Student: The target is a bacterial GCN5 family acetyltransferase: MSNFPIAVDEKMVGEYPAETKSGGGYFYDDVLEYRVWCRPWLGAPDEFDGEIYYYAFSSFEAAKEFSDNTTGSEQPLVLVRQLEWIDEPTPGQFIPMKGERITEWLVEWLQGNKRSEQTISQFIEASVGA

The starting design is an 85-residue minibinder: GKSGVKILHIEKRENEDGKTIDLSIRIPIEPGMVAVLQFKNVKLDKKKESLEKIKRKLKKFFTRKFGAEDDDMEDVYEQLEKAVQ

Backbone model:
Amino acid sequence: MSNFPIAVDEKMVGEYPAETKSGGGYFYDDVLEYRVWCRPWLGAPDEFDGEIYYYAFSSFEAAKEFSDNTTGSEQPLVLVRQLEWIDEPTPGQFIPMKGERITEWLVEWLQGNKRSEQTISQFIEASVGA
Amino acid sequence: GKSGVKILHIEKRENEDGKTIDLSIRIPIEPGMVAVLQFKNVKLDKKKESLEKIKRKLKKFFTRKFGAEDDDMEDVYEQLEKAVQ
């Protein structure tokens, strides 16, 4: 069974911007929150006359339970913080990036992609040596 | 009023068109769970009309979720008005 980290700062759950950067970036530093989007045209409760909304959760288990019990809701997504990541502007061109960004990922992307200090350098070495 | 009728905060973002804003309203539901309601492309030239529509939608949500009555909503409406000034 895969481990899904609890939000790094539970007090910040629900406080992060709804709009985030796109793109994967290969590796993440922190899990910020799990999100379940609700779109009324897919059968979710129409709380706001057709407007979309989401619920933010500190744990995957809570998000998954909510999603499974809410008709028309989407499967959980995860908001991550990235401090170092890989940009791929063209296929096979890997550019290491440093900074800070927040991105919304598929929860499955967490598996095996937590960054450590050597992760970016090892990725770059492997891509060149192959 | 009702203890569940409150907002954590409202985020306002001005869109590049200079004519609309986006609002994200964050409502605590229970420990570790927050609802985030979005109102996109709210027109600044119809601010009073838009605000009243948003208030009705919030009242409906809080009534359904927490049994809110009109008196329970006063602080929520005040926060909304402040955020869109």

What does the site look like?

Tutor: Every structure and outcome here is computed from modelled interfaces, not measured. The binder's third strand pairs with a target strand, with backbone hydrogen bonds from binder V34 and V36 to target A56 and Y54. Nearby lie the target's aromatic W37, Y53 and Y55. A target loop carrying E47, F48 and D49 meets the binder's first helix, while another, around G14 to E19, faces the binder's strands.

Student: The first round is L37M, on the third strand, where leucine rests against target F48. Is it worth making?

Tutor: Probably not; binding is predicted to fall. No reliable bound arrangement emerges, so I can only infer that a long, flexible methionine fits poorly beside that ring. The starting design remains the current lead.

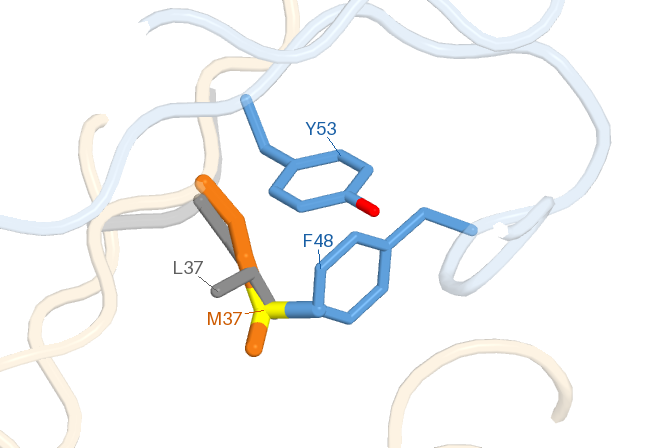
L37M is shown with target F48 and Y53, with the old side chain gray, the new one orange and target residues blue. These views use one predicted model apiece and draw its polar contacts as dashes; the text counts only contacts that most of the models share.

Student: Binder E11 grazes target P17, G32 shares a backbone hydrogen bond with target S58, and F61 lies against target E47 and F48. How would you characterise E11R+G32E+F61D?

Tutor: Very unfavourable: predicted binding suffers badly, and the complex is uncertain. Trading an aromatic ring for a negative charge beside an acidic loop is a plausible cause, but the three replacements can't be separated.

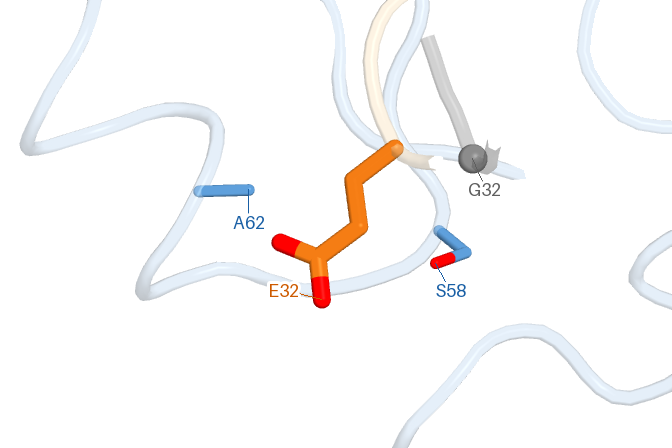
G32E is shown with target S58 and A62.

Student: On the second strand, R26 touches target G14 and E15 and hydrogen-bonds to the backbone of target G14 and Y16. Might R26M bind more poorly?

Tutor: No; predicted binding is similar. Methionine still touches target G14, and binder E11 settles against target P17. The arginine's hydrogen bonds seem dispensable, or the new packing offsets them. The current lead keeps R26.

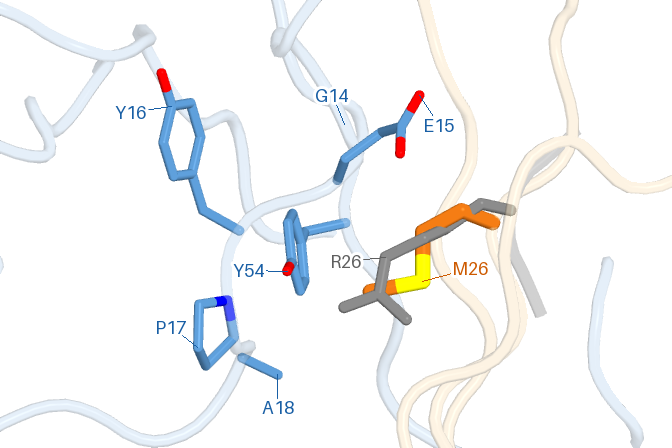
R26M is shown with target G14, E15, Y16 and P17.

Student: G32 bonds to target S58, V34 pairs with target A56 and touches G14, and R64 forms a salt bridge with target E47. Would G32L+V34T+R64Y help or hurt?

Tutor: It's predicted to hurt. The binder has no dependable placement, so although the lost charge pair may matter, no single replacement can be blamed.

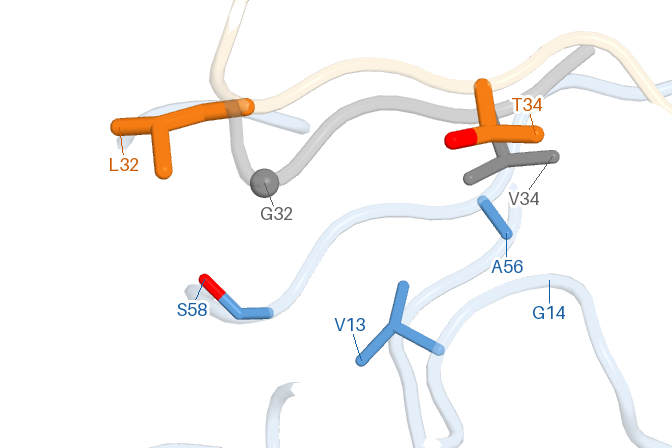
V34T+G32L is shown with target V13, G14, A56 and S58.

Student: In the first helix, K57 leans on target F48 and D49. Does K57Y improve binding, or is it a liability?

Tutor: Neither; it's predicted to be neutral and isn't kept. Tyrosine contacts target E47, F48 and D49, hydrogen-bonding to the last through both backbone and side chain. Binder K53 gains a salt bridge to target D49, but binder F61 loses target F48, so the changes may cancel.

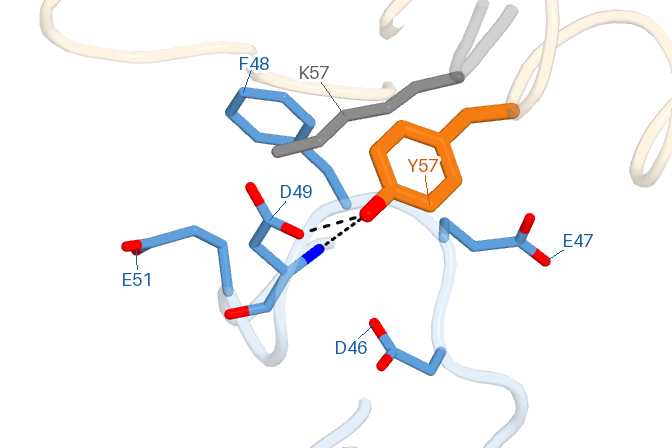
K57Y is shown with target E47, F48, D49 and E51.

Student: What about G32V alone, at the loop glycine that bonds to target S58? Is it worth it?

Tutor: Probably not; weaker binding is predicted, with no trustworthy pose. Glycine allows backbone angles that branched valine resists, which may matter at the entrance to the pairing strand.

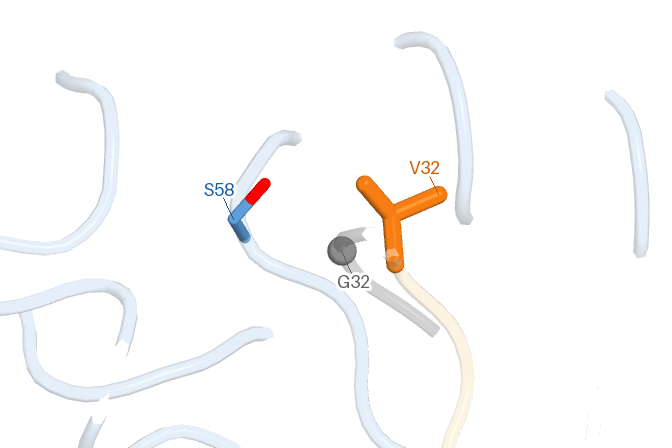
G32V is shown with target S58.

Student: Binder L8 and L58 only brush target E15 and F48, respectively, while V34 meets target G14 and A56. What is the effect of L8Y+V34Q+L58V?

Tutor: Unfavourable: modelled binding suffers. The complex is too uncertain for contacts to explain why, and the starting design is still the current lead.

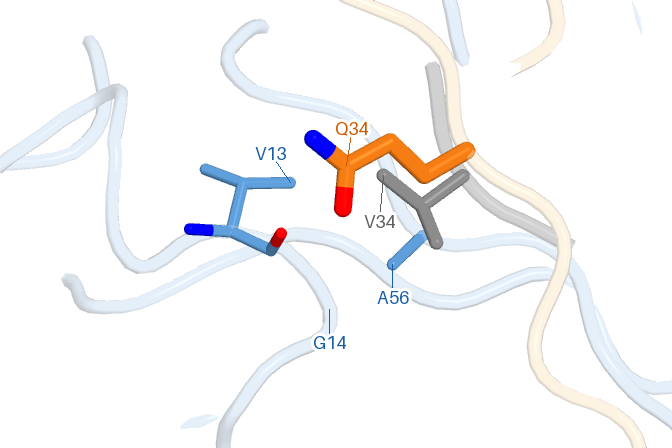
V34Q is shown with target V13, G14 and A56.

Student: On the third strand, Q38 sits against target A18 and W37. Might Q38L be expected to bind more poorly?

Tutor: No; it's predicted to bind far better, and becomes the current lead. Leucine nestles against target W37 and I52, and its backbone hydrogen-bonds to that of I52. This greasy patch probably prefers a hydrocarbon to a polar amide, and the fit may let the strand pairing extend.

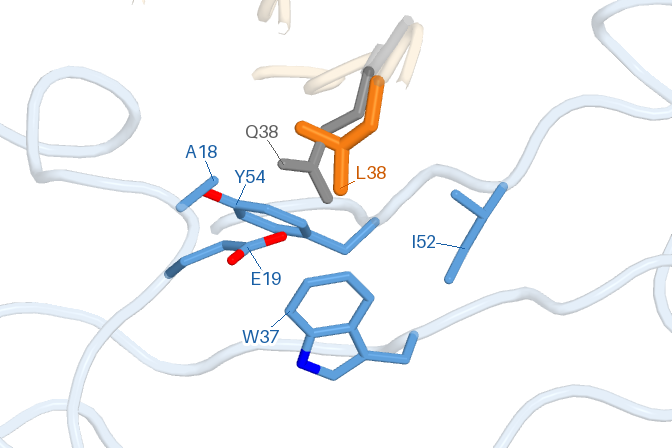
Q38L is shown with target A18, W37, I52 and Y54.

Student: V34 meets target G14 and A56, A35 touches target Y55, and K65 in the helix has no steady partner. Would V34A+A35V+K65H help or hurt?

Tutor: It's expected to help, and all three carry forward. A34 keeps its backbone bond but loses target G14, V35 reaches target F48, Y53 and Y55, and H65 hydrogen-bonds to target E47. Binder K60 gains a bond to target D46, while binder I29 and M33 lose some packing. Valine filling the aromatic cluster is an attractive explanation, though this round doesn't isolate it.

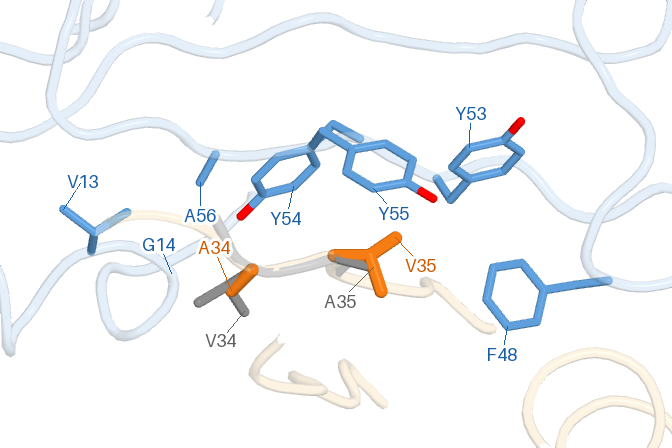
V34A+A35V is shown with target G14, F48, Y53, Y55 and A56.

Student: That helix residue, K60, bonds to the backbone of target D46 and forms a salt bridge with target D49. Is K60N an improvement or a liability?

Tutor: A predicted liability. Asparagine makes no lasting contact, presumably because it lacks the reach and positive charge that suit this acidic loop. K60 stays.

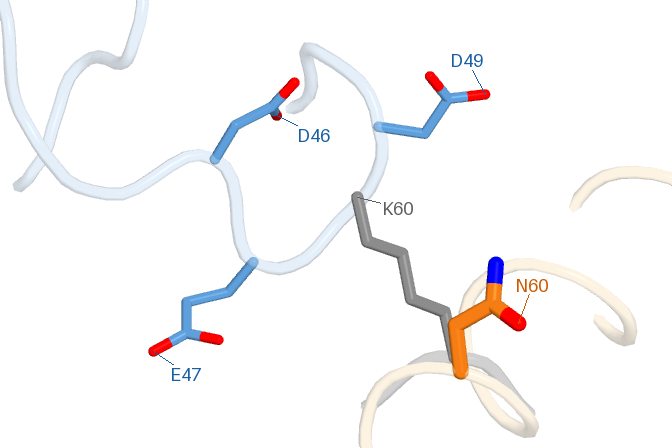
K60N is shown with target D46, E47 and D49.

Student: I'm thinking about A34D, where alanine pairs with the backbone of target A56. Is it worthwhile?

Tutor: Probably not; binding is predicted to fall steeply, and no convincing complex forms. Aspartate is a poor strand former, and its charge may be costly to bury against the target's backbone.

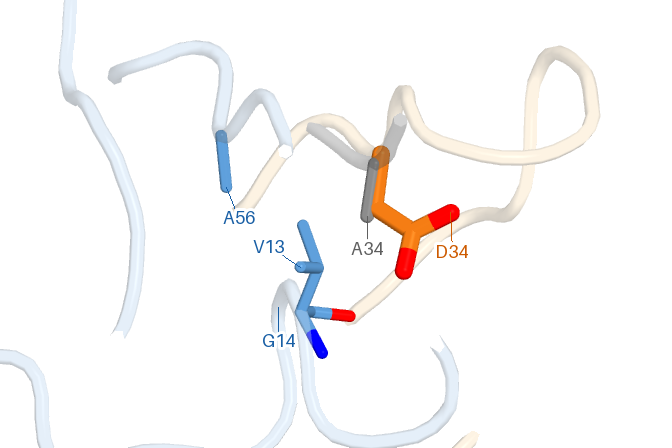
A34D is shown with target V13, G14 and A56.

Student: In the current lead, binder L37 touches target F48 and E51. How would you characterise L37V?

Tutor: Very favourable: computed binding improves greatly, making this the current lead. Valine keeps target F48 and contacts Y53 in place of E51. Being compact and branched at its beta carbon, it probably steadies the strand and fits these rings better than the longer leucine or methionine.

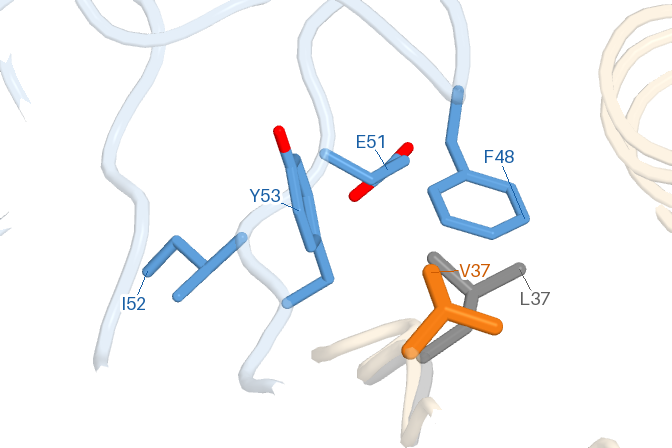
L37V is shown with target F48, E51, I52 and Y53.

Student: A34 pairs with target A56, V37 touches target F48 and Y53, and F39 rests on target E51. Might A34P+V37I+F39Y bind more poorly?

Tutor: Yes, much poorer binding is expected, with no reliable pose. Proline lacks the amide hydrogen used in strand pairing, which makes it a natural suspect, but the other replacements may contribute.

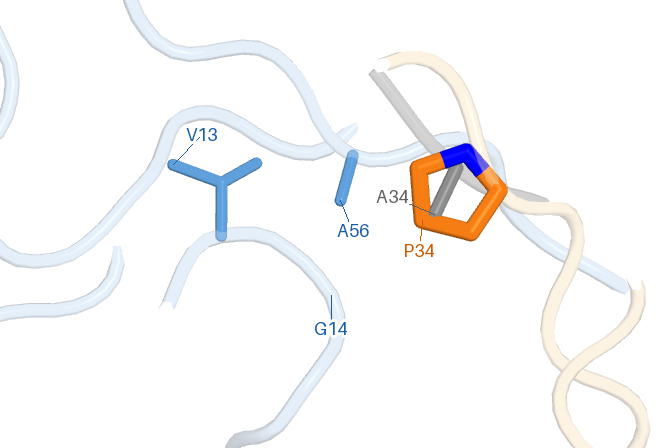
A34P is shown with target V13, G14 and A56.

Student: Mid-strand, V36 touches target G14 and Y54 and pairs with the latter's backbone. Would V36Y help or hurt?

Tutor: It's predicted to hurt badly. Tyrosine keeps the backbone bond and contacts target A18 and Y54, but binder L38 loses both its packing against target W37 and its bond to target I52. The larger ring seems to dislodge its neighbour along the strand.

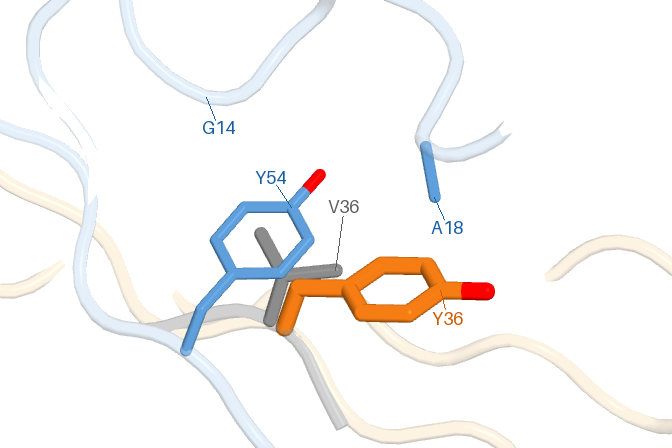
V36Y is shown with target G14, A18 and Y54.

Student: Next door, V35 sits among target F48, Y53 and Y55. Does V35Y improve binding, or is it a liability?

Tutor: It's a liability in the predictions. Tyrosine touches the same rings, but binder K57 loses target F48 and binder K60 loses its bond to target D46. The extra bulk may push the target loop away from the helix.

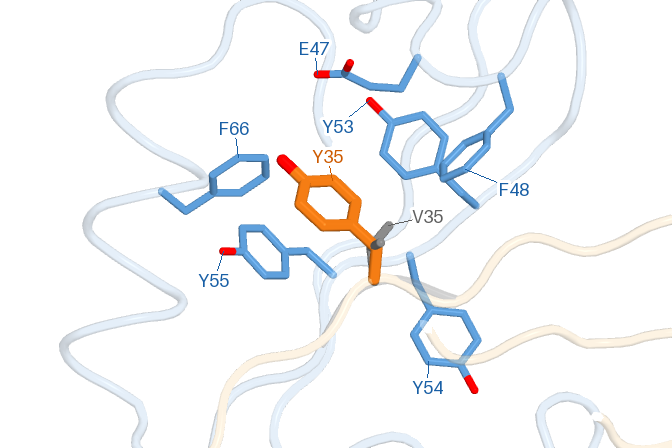
V35Y is shown with target F48, Y53 and Y55.

Student: L38 now contacts target A18, W37 and Y54 and pairs with target I52. Is L38S worth making?

Tutor: Probably not; a drop in binding is predicted. Serine only skims target A18, E51 and I52, and the backbone bond is gone. This supports the idea that nonpolar packing holds this end of the strand in place.

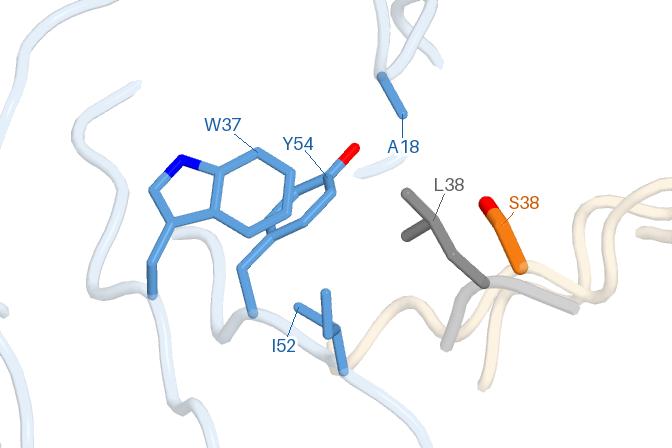
L38S is shown with target A18, W37, I52 and Y54.

Student: In the helix, H65 touches and hydrogen-bonds to target E47. What is the effect of H65N?

Tutor: Neutral: predicted binding is essentially unaltered. Asparagine also hydrogen-bonds to target E47, suggesting that the ring adds little. The current lead keeps H65.

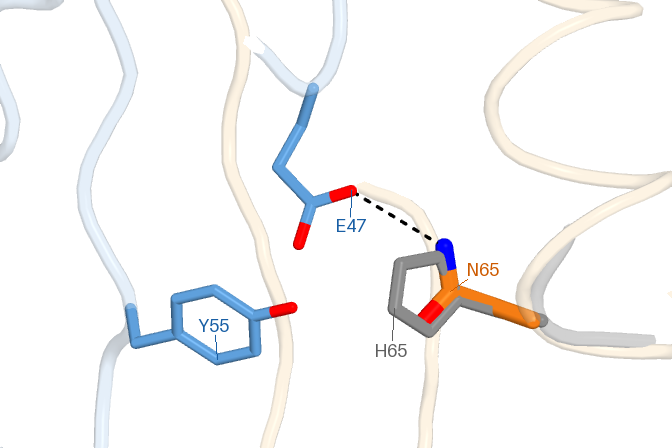
H65N is shown with target E47 and Y55.

Student: G32 bonds to target S58, L38 covers target A18, W37 and Y54, and H65 bonds to target E47. Might G32K+L38K+H65R bind more poorly?

Tutor: Yes, far poorer binding is expected. Yet K32 and K38 keep their backbone bonds and add salt bridges to target E10 and E19, respectively, while R65 switches to target Y55. The contacts don't clearly explain the loss. A charge on the greasy patch may cost more than its salt bridge repays, but that replacement isn't isolated.

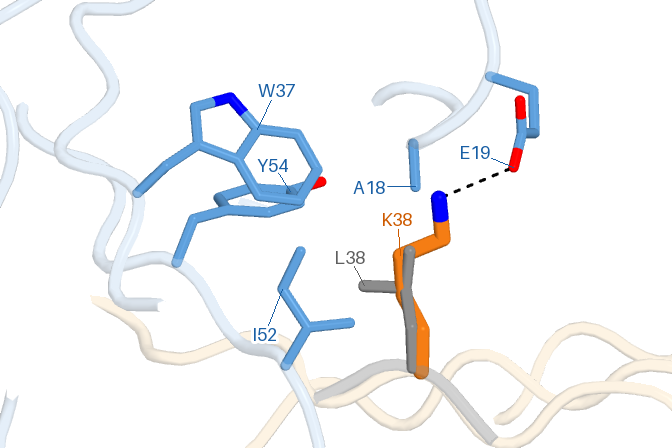
L38K is shown with target A18, E19, W37, I52 and Y54.

Student: Binder K57 now lies along target F48, D49 and E51, forming a salt bridge with E51. Would K57F help or hurt?

Tutor: It's predicted to hurt greatly. Phenylalanine keeps target F48 and D49 but loses the salt bridge. Binder F39 gains contact with target F48 as binder I27 and V35 lose it, and V36 leaves target G14. Since tyrosine is tolerated in the starting design, this position probably needs a polar tip for the acidic loop, though the two backgrounds differ.

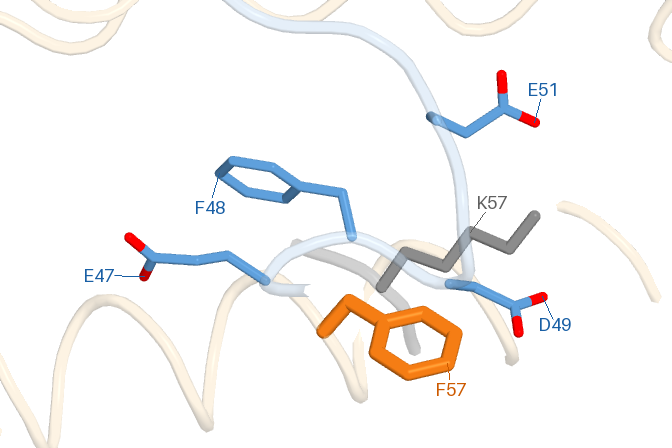
K57F is shown with target E47, F48, D49 and E51.

Student: Which design comes out best overall?

Tutor: The one carrying V34A+A35V+L37V+Q38L+K65H. It is predicted to bind far better than the start, and its interface is modelled with confidence. Its sequence is: GKSGVKILHIEKRENEDGKTIDLSIRIPIEPGMAVVVLFKNVKLDKKKESLEKIKRKLKKFFTRHFGAEDDDMEDVYEQLEKAVQ

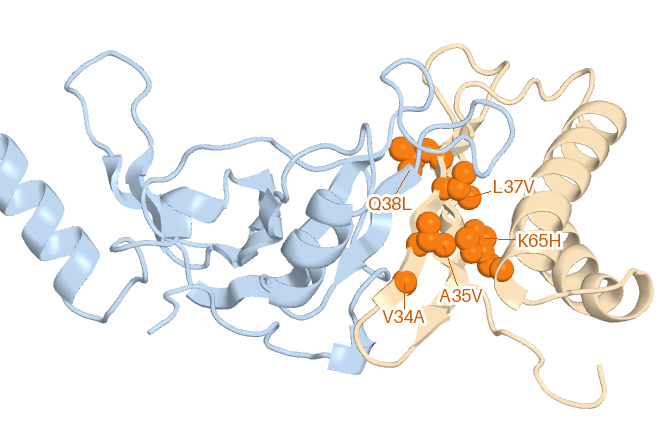
The whole final complex is shown with the target pale blue, the binder pale orange and the side chains that differ from the start as orange spheres.

Student: So what does this target want from a binder?

Tutor: The predictions favour a strand and its entry loop whose backbone pairs with target S58, A56, Y54 and I52, through binder positions 32, 34, 36 and 38. Side chains there do best when nonpolar and closely sized. The clearest cases are leucine at 38, against target A18, W37 and Y54, and valine at 37, against target F48 and Y53. Valine also suits 35 and 36, with glycine at 32 and alanine at 34, although A34 and V35 arrive only as part of a group.

On the binder's helix, they favour side chains that can pair with the target's acidic loop: lysine at 57 and 60, with either histidine or asparagine acceptable at 65. Binder F61 and R64 also meet that loop, but neither is replaced alone.

They disfavour tyrosine at binder 35 or 36, aspartate at 34, valine at 32, methionine at 37, polar residues at 38, phenylalanine at 57 and asparagine at 60. Proline in the pairing strand is suspect too. Extra bulk or new salt bridges don't ensure better predicted binding; the favoured designs keep the strand paired and fit compact side chains against the target's aromatic rings.